Nanobody design against the thiosulfate sulfurtransferase GlpE

The nanobody covers a patch of bacterial GlpE made up of helical surface, a neighbouring loop and part of a strand near the N-terminus. Hydrophobic and polar side chains sit side by side there. Every structure and every effect on binding described here comes from computer prediction, and none is measured.

Target sequence: MNNFKRISTTDANELILRQTNLIDIRDQNSFNTRHIDNAINLNDENIESFIKEADKKIPTIVYCYHGHSSQNAAQYLSSMGFTEVYSVDGGFEDWKKSVI

Starting nanobody: DVQLVESGGGLVQPGGSLRLSCAASGRTYRIGTSGWFRQAPGKEREFVVAISLAGSTYDAVSLEGRFTISRDNAKNTVYLQINSLRPEDTAVYYCASVRFRLGDPDFTPEEFDYWGQGTLVTVSS

Computed backbone of the complex, before any changes:
């Protein structure tokens, strides 16, 4: 079983320049207010469809508010066959400070 | 679906230690947070410890760090190490787990989806 990796917001900014699955697990209101460009808002209702349909061979980057709950989600996706999975330390709250 | 089976309960002396095991089988890929609850005679089931899928641990503050959870992913097994046992630790210990969800669970019995049958720990007085 593969494990996820933790990355900084700086490294995340480099990774998203490639083709990636960019996953925001915050609540819908927070996502709708502001999110990292091209992120998919993943929730308990759509996670099963996402897992069925996603390209599991490209990098998958998971973020939440502060970088804690995204680690659980990242580990779960790794166990479901995603080959390169990252959780962003500091979450959206830190990442928003360094993104345009 | 998911089945949880506890083992390792028994009679111990005060000040002793005991390790409980919880083996998961079935659709174990569904498991998120795993934990332990206990129920003393005449009392409600209470939270003891939990471990998240990513490996963070949580414990009930009143238990003073005497209870440690760990996990062996290769065996789909969760352990509870109980140290410095006291007579008030006498209880049925239940393994429990949450079906994976993106949010964090509260550590109440109502939030846990899968339960073992329980294993009795008796600390002589």
């Amino acid at each position: 079983m593969n494990n996820f990796k933790r990355i900084s917001t700086t490294d995340a900014n480099e990774l998203i320049l490639r083709q990636t699955n960019l996953i925001d697990i915050r609540d819908q209101n927070s996502f709708n207010t502001r999110h990292i460009d091209n992120a998919i808002n993943l929730n308990d209702e759509n996670i099963e469809s996402f897992i069925k349909e996603a390209d599991k061979k490209i990098p998958t980057i998971v973020y939440c508010y502060h970088g804690h709950s995204s680690q659980n989600a990242a580990q779960y996706l790794s166990s479901m066959g995603f080959t390169e999975v990252y959780s962003v330390d500091g979450g959206f709250e830190d990442w928003k400070k360094s993104v345009i | 679906d998911v089945q949880l089976v506890e083992s390792g309960g028994g009679l111990v002396q005060p000040g002793g230690s005991l390790r409980l095991s919880c083996a998961a089988s079935g659709r174990t890929y569904r498991i998120g947070t795993s934990g332990w609850f206990r129920q003393a005679p005449g009392k409600e089931r209470e939270f003891v410890v939990a471990i998240s899928l990513a490996g963070s641990t949580y414990d009930a503050v009143s238990l003073e760090g005497r209870f440690t959870i760990s996990r062996d992913n290769a065996k789909n097994t969760v352990y509870l190490q109980i140290n410095s046992l006291r007579p008030e630790d006498t209880a049925v210990y239940y393994c429990a787990s949450v079906r994976f969800r993106l949010g964090d669970p509260d550590f109440t019995p109502e939030e846990f989806d899968y339960w073992g049958q329980g294993t009795l720990v008796t600390v002589s007085s």

Residues are numbered sequentially along each chain, with no antibody numbering scheme. At the start, the binder's CDR2 (S52, L53, A54) lies against target F4, Q71, N72, Q75 and Y76. In CDR3, F100 rests on target N72, A73 and Y76, while L102 meets target L42, N43, D44 and I47. Each step makes one swap in the current lead, which is initially the starting nanobody.

Step 1. A54→V in CDR2 gives neither a better nor a poorer predicted binder. Valine keeps alanine's packing on target F4, Q71 and N72 and its backbone hydrogen bond to N72. Binder F100 gains target I47 and L102 gains I25, while S52 loses its hydrogen bond to N72 and L53 leaves Q75. These shifts may cancel out, and the lead stays.

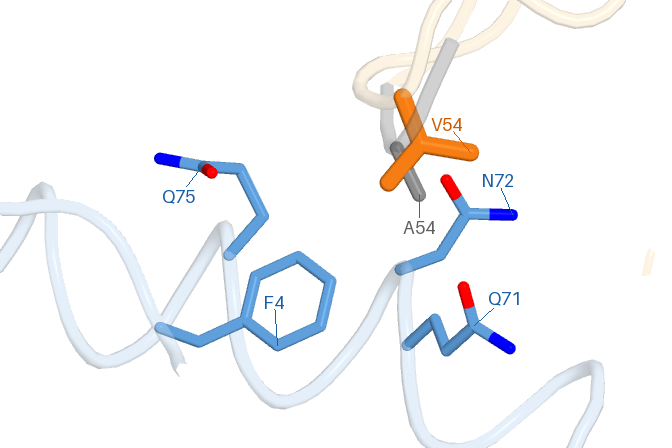
A54→V beside target F4, Q71, N72 and Q75, with the old side chain gray, the new one orange and target residues blue. Dashes in these pictures mark polar contacts in a single prediction; the discussion ignores those that don't recur across predictions.

Step 2. L102→N in CDR3 makes a far poorer predicted binder. Leucine packs against target L42, N43 and I47, and its backbone hydrogen-bonds to D44. The variant cannot be placed reliably on the target. Asparagine is similar in size but polar, which probably suits L42 and I47 badly.

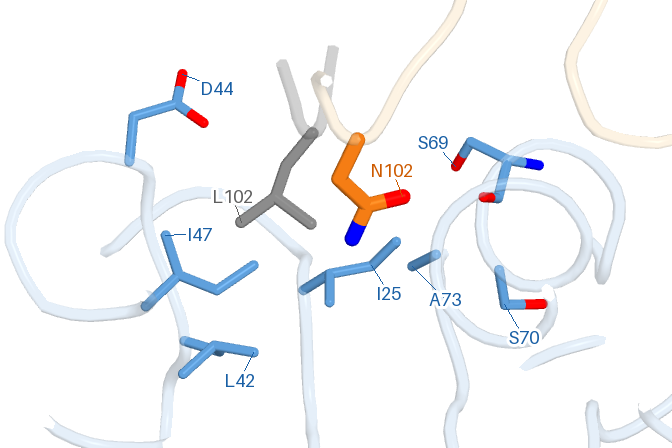
L102→N laid onto the earlier design's pose, near target I25, L42, D44 and I47.

Step 3. With F100→W in CDR3, the nanobody is a much poorer predicted binder. The phenyl ring lies against target N72, A73 and Y76, whereas the tryptophan variant has no dependable pose. The larger double ring may not fit against this helix.

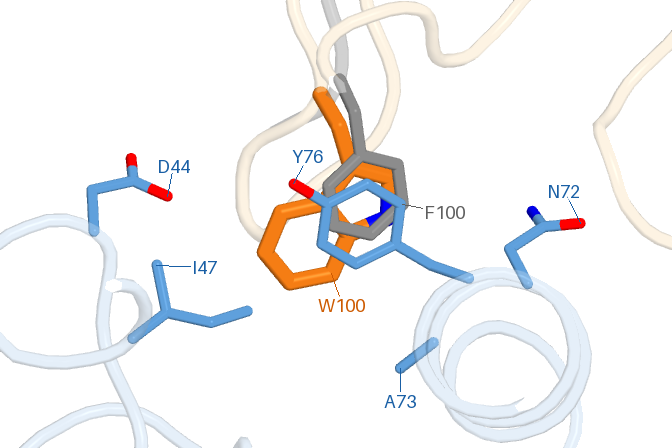
F100→W with target I47, N72, A73 and Y76.

Step 4. G103→R in CDR3 yields a better predicted binder and becomes the current lead. Glycine has no lasting contact with the target. Arginine only grazes target D44, and binder F100 loses its contact with A73. A positive charge near the acidic D44 could help, as could a less flexible loop, but so light a contact does not establish the cause.

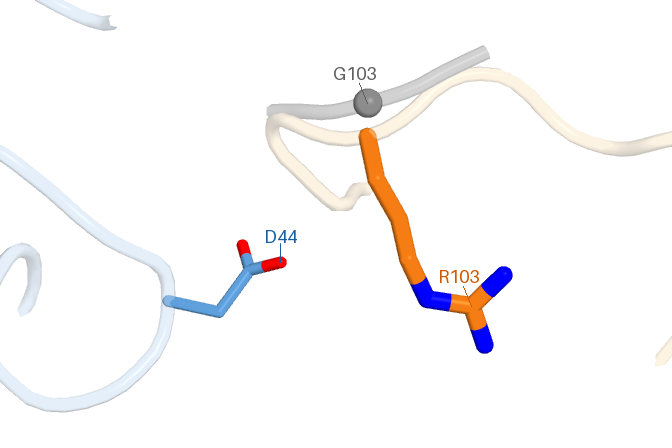
G103→R with target D44.

Step 5. R101→Y in CDR3 leaves a far poorer predicted binder. Arginine just brushes target D44, and tyrosine packs against it, so closer contact is not enough. The loss may come from removing a positive charge beside the aspartate.

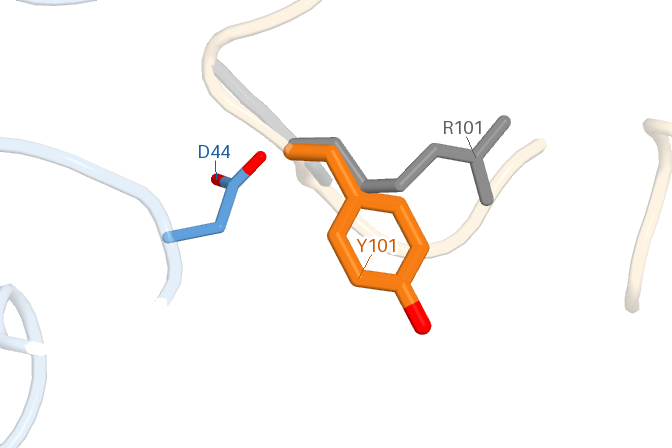
R101→Y with target D44.

Step 6. L102→N, now in the lead carrying R103, again gives a much poorer predicted binder. Leucine here packs on target D44 as well as L42, N43 and I47, and no trustworthy pose emerges with asparagine. The neighbouring arginine does not appear to make up for losing the leucine.

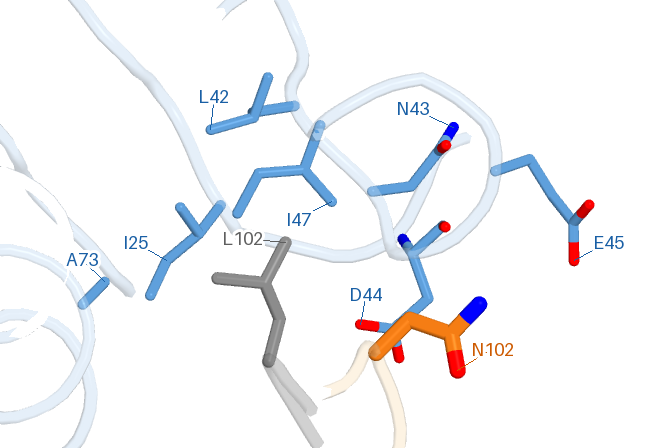
L102→N superimposed on the earlier design's pose, near target L42, N43, D44 and I47.

Step 7. After A54→I, the design is about as good a predicted binder as the lead, which is retained. Isoleucine preserves the packing on target F4, Q71 and N72 and the backbone hydrogen bond, and also reaches Q75. Binder S52 loses its hydrogen bond to N72, and L102 stops packing on D44. As with valine, the extra bulk seems to be accommodated without benefit.

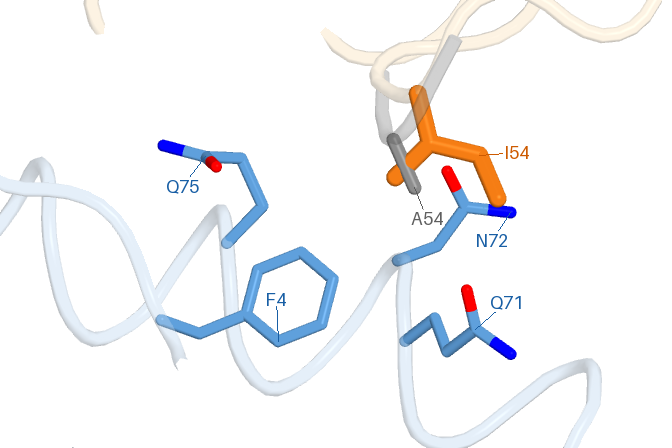
A54→I among target F4, Q71, N72 and Q75.

Step 8. L53→W in CDR2 produces a far poorer predicted binder. Leucine rests on target Q75 and Y76, but with tryptophan the complex has no well-defined arrangement. Both side chains are hydrophobic, so size or shape is the likelier problem.

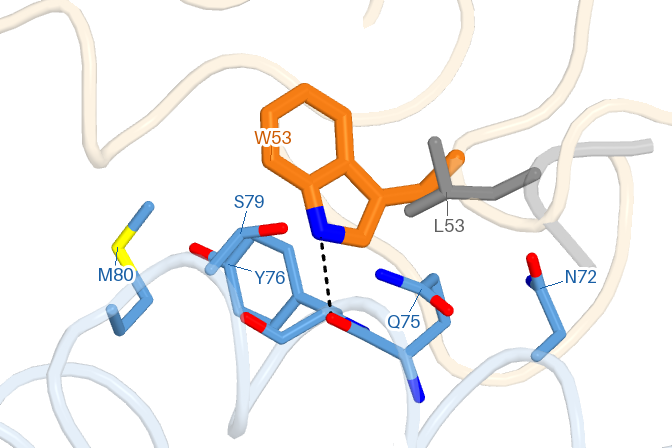
L53→W with target N72, Q75, Y76 and M80.

Step 9. The L102→G variant is a much poorer predicted binder. It has no side chain to cover target L42, N43, D44 and I47, and its position on the target is uncertain. Glycine could in principle still make the backbone hydrogen bond to D44, which suggests that the side chain itself matters, though added loop flexibility may also hurt.

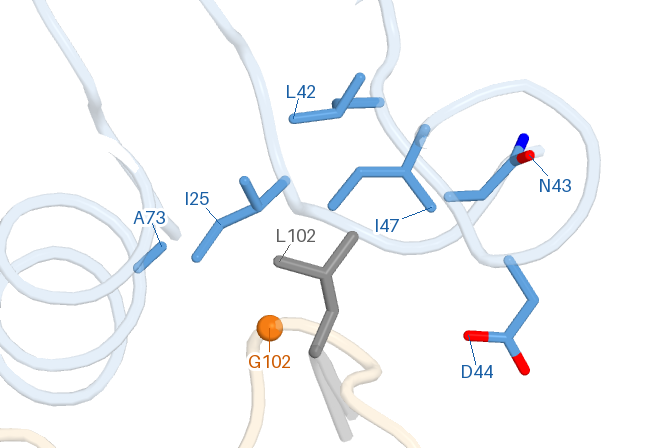
L102→G with target L42, N43, D44 and I47.

Step 10. L102→D also makes a far poorer predicted binder. No reliable pose is found to compare with leucine's. Aspartate would bring a negative charge to the hydrophobic target L42 and I47, and close to D44, which is likely unfavorable on both counts.

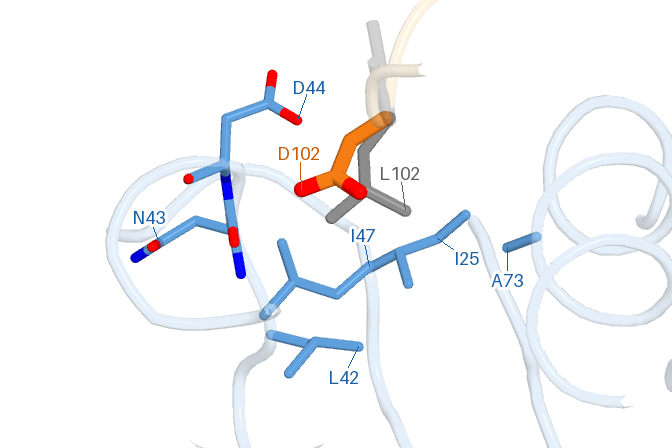
L102→D overlaid on the earlier design's pose, near target L42, N43, D44 and I47.

Step 11. Swapping L102→P results in a much poorer predicted binder. Proline touches target I25 and N43, but gives up the packing on L42, D44 and I47 and the backbone hydrogen bond to D44. Its ring is nonpolar but short, and it removes the backbone NH, so it probably replaces neither leucine's reach nor its backbone geometry.

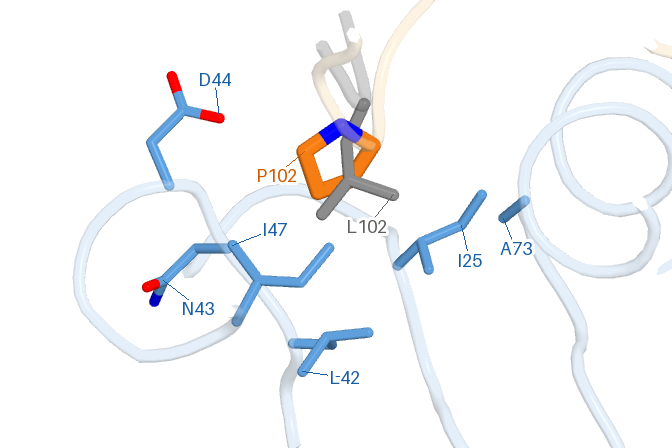
L102→P with target I25, L42, N43, D44 and I47.

Step 12. A54→P gives a far poorer predicted binder. Packing on target F4, Q71 and N72 survives, but the hydrogen bonds to N72 from this backbone and from binder S52 both disappear. A new salt bridge between binder R99 and target E48 does not compensate. Valine and isoleucine also lose the S52 bond with no net cost, so the backbone bond, or the loop shape supporting it, is the likelier cause.

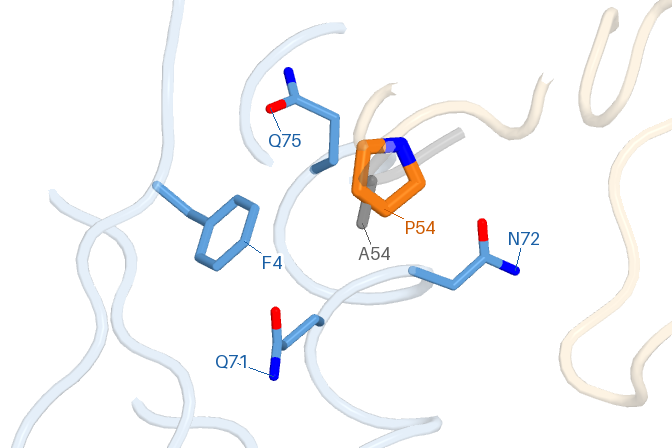
A54→P beside target F4, Q71, N72 and Q75.

Step 13. With A54→N, the design is a poorer predicted binder. Asparagine keeps the backbone hydrogen bond and the packing on target Q71 and N72, but loses F4. Alanine, valine and isoleucine all touch that aromatic ring, suggesting that a nonpolar contact there is useful.

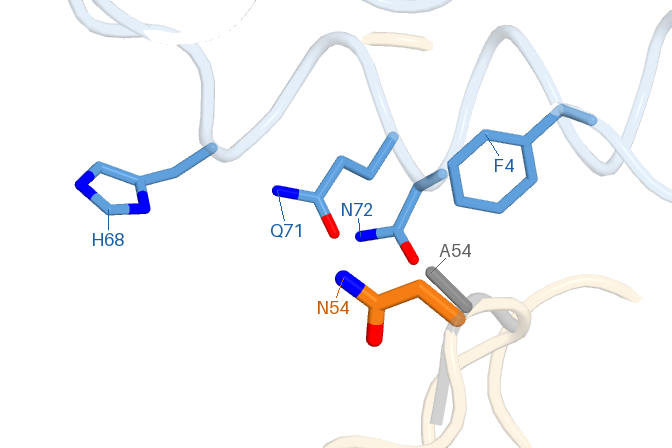
A54→N with target F4, H68, Q71 and N72.

Step 14. R101→K makes an equally good predicted binder, more or less, and the lead is unchanged. Lysine packs on target D44, which arginine only skims. Tyrosine packs there too and fares far worse, so the positive charge shared by lysine and arginine plausibly matters more than the contact.

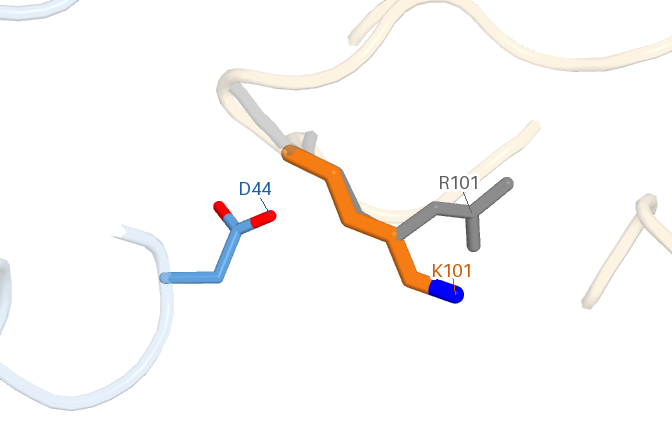
R101→K with target D44.

Step 15. F107→L in CDR3 gives a better predicted binder and is carried forward with R103 as the current lead. Neither phenylalanine nor leucine makes a stable contact with the target, so the contacts do not explain the gain. An indirect effect on the shape of CDR3 is possible.

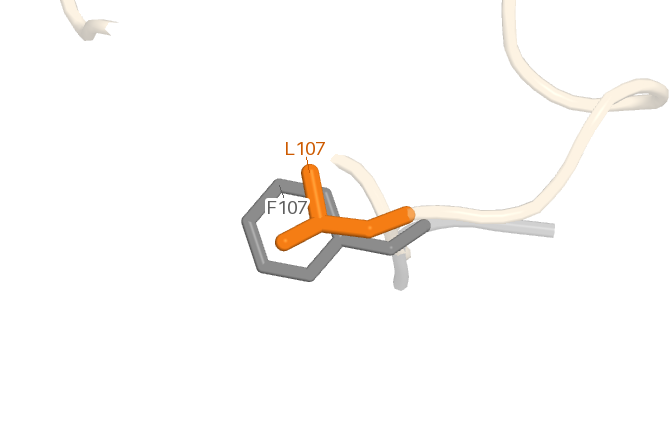
F107→L, with no target residue close enough to be drawn.

Step 16. L102→R turns the lead into a far poorer predicted binder. Leucine's hold on target L42, N43, D44 and I47 gives way to an unresolved pose. Although positive charge appears to suit binder positions 101 and 103, a long charged side chain probably fits badly against the hydrophobic residues that position 102 faces.

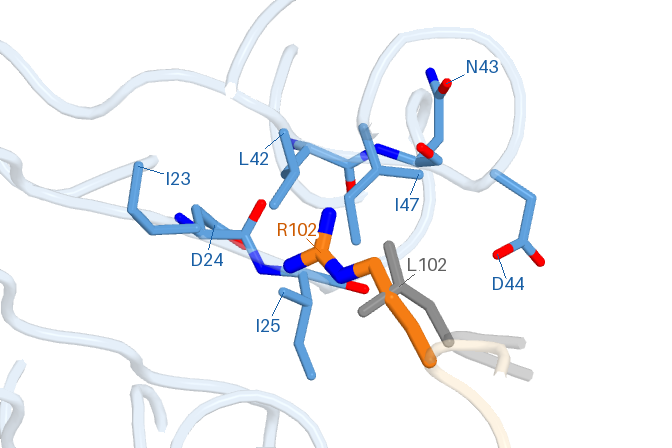
L102→R placed on the earlier design's pose, near target I25, L42, D44 and I47.

Step 17. F100→I is a much poorer predicted binder than the lead. Phenylalanine packs on target N72 and Y76, and the isoleucine variant cannot be positioned with confidence. Since tryptophan also fares badly, this site seems to need the size and flat shape of a phenyl ring, beyond hydrophobicity alone.

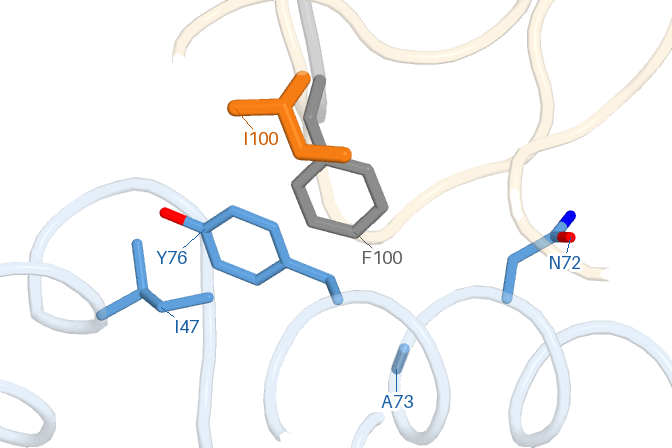
F100→I with target I47, N72, A73 and Y76.

Step 18. S52→I in CDR2 makes a poorer predicted binder. Serine's hydrogen bond to target N72 is replaced by packing. Binder L53 gains a backbone hydrogen bond to N72, but A54 loses target F4. The serine bond is dispensable in steps 1 and 7, so the cost may lie in the bulkier residue shifting CDR2 away from F4, a contact also lost in step 13.

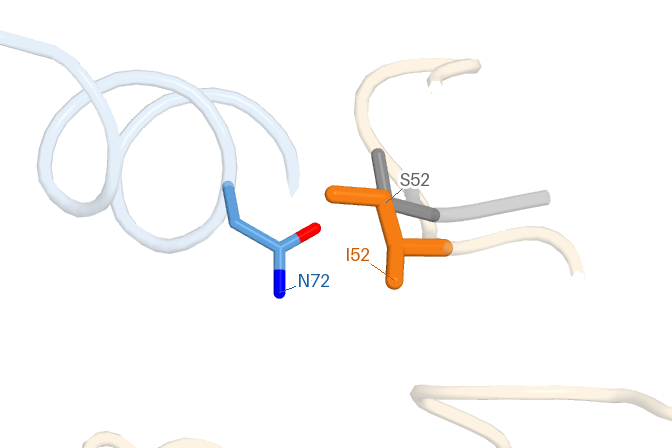
S52→I with target N72.

The best design overall is the lead from step 15, carrying G103→R + F107→L. It is a far better predicted binder than the starting nanobody, with a moderately confident modelled interface. CDR2 and CDR3 cover much the same surface as before. In addition, binder Y29 in CDR1 packs on target M80, and framework N73 packs on target M1.

Final nanobody: DVQLVESGGGLVQPGGSLRLSCAASGRTYRIGTSGWFRQAPGKEREFVVAISLAGSTYDAVSLEGRFTISRDNAKNTVYLQINSLRPEDTAVYYCASVRFRLRDPDLTPEEFDYWGQGTLVTVSS

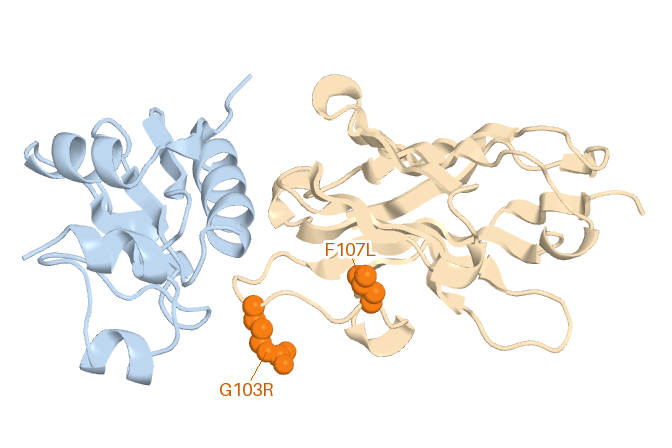
The whole final complex, with the target pale blue, the binder pale orange and the side chains that differ from the start as orange spheres.

For this surface of GlpE, the predictions favor an interface carried by binder positions 52 to 54, 100 and 102. Position 102 wants leucine against target L42 and I47, with its backbone bonded to D44. Position 100 wants phenylalanine against N72 and Y76, and leucine suits position 53 against Q75 and Y76. Position 54 takes alanine, valine or isoleucine, keeping both the F4 contact and the backbone bond to N72, with a small serine beside it at 52. Near target D44, the predictions favor arginine or lysine at 101 and arginine at 103, and away from the target they prefer leucine to phenylalanine at 107.

They argue against polar or charged residues, glycine and proline at 102, and against tryptophan at 53 or 100. Isoleucine at 52 or 100, proline or asparagine at 54, and tyrosine at 101 are also disfavored.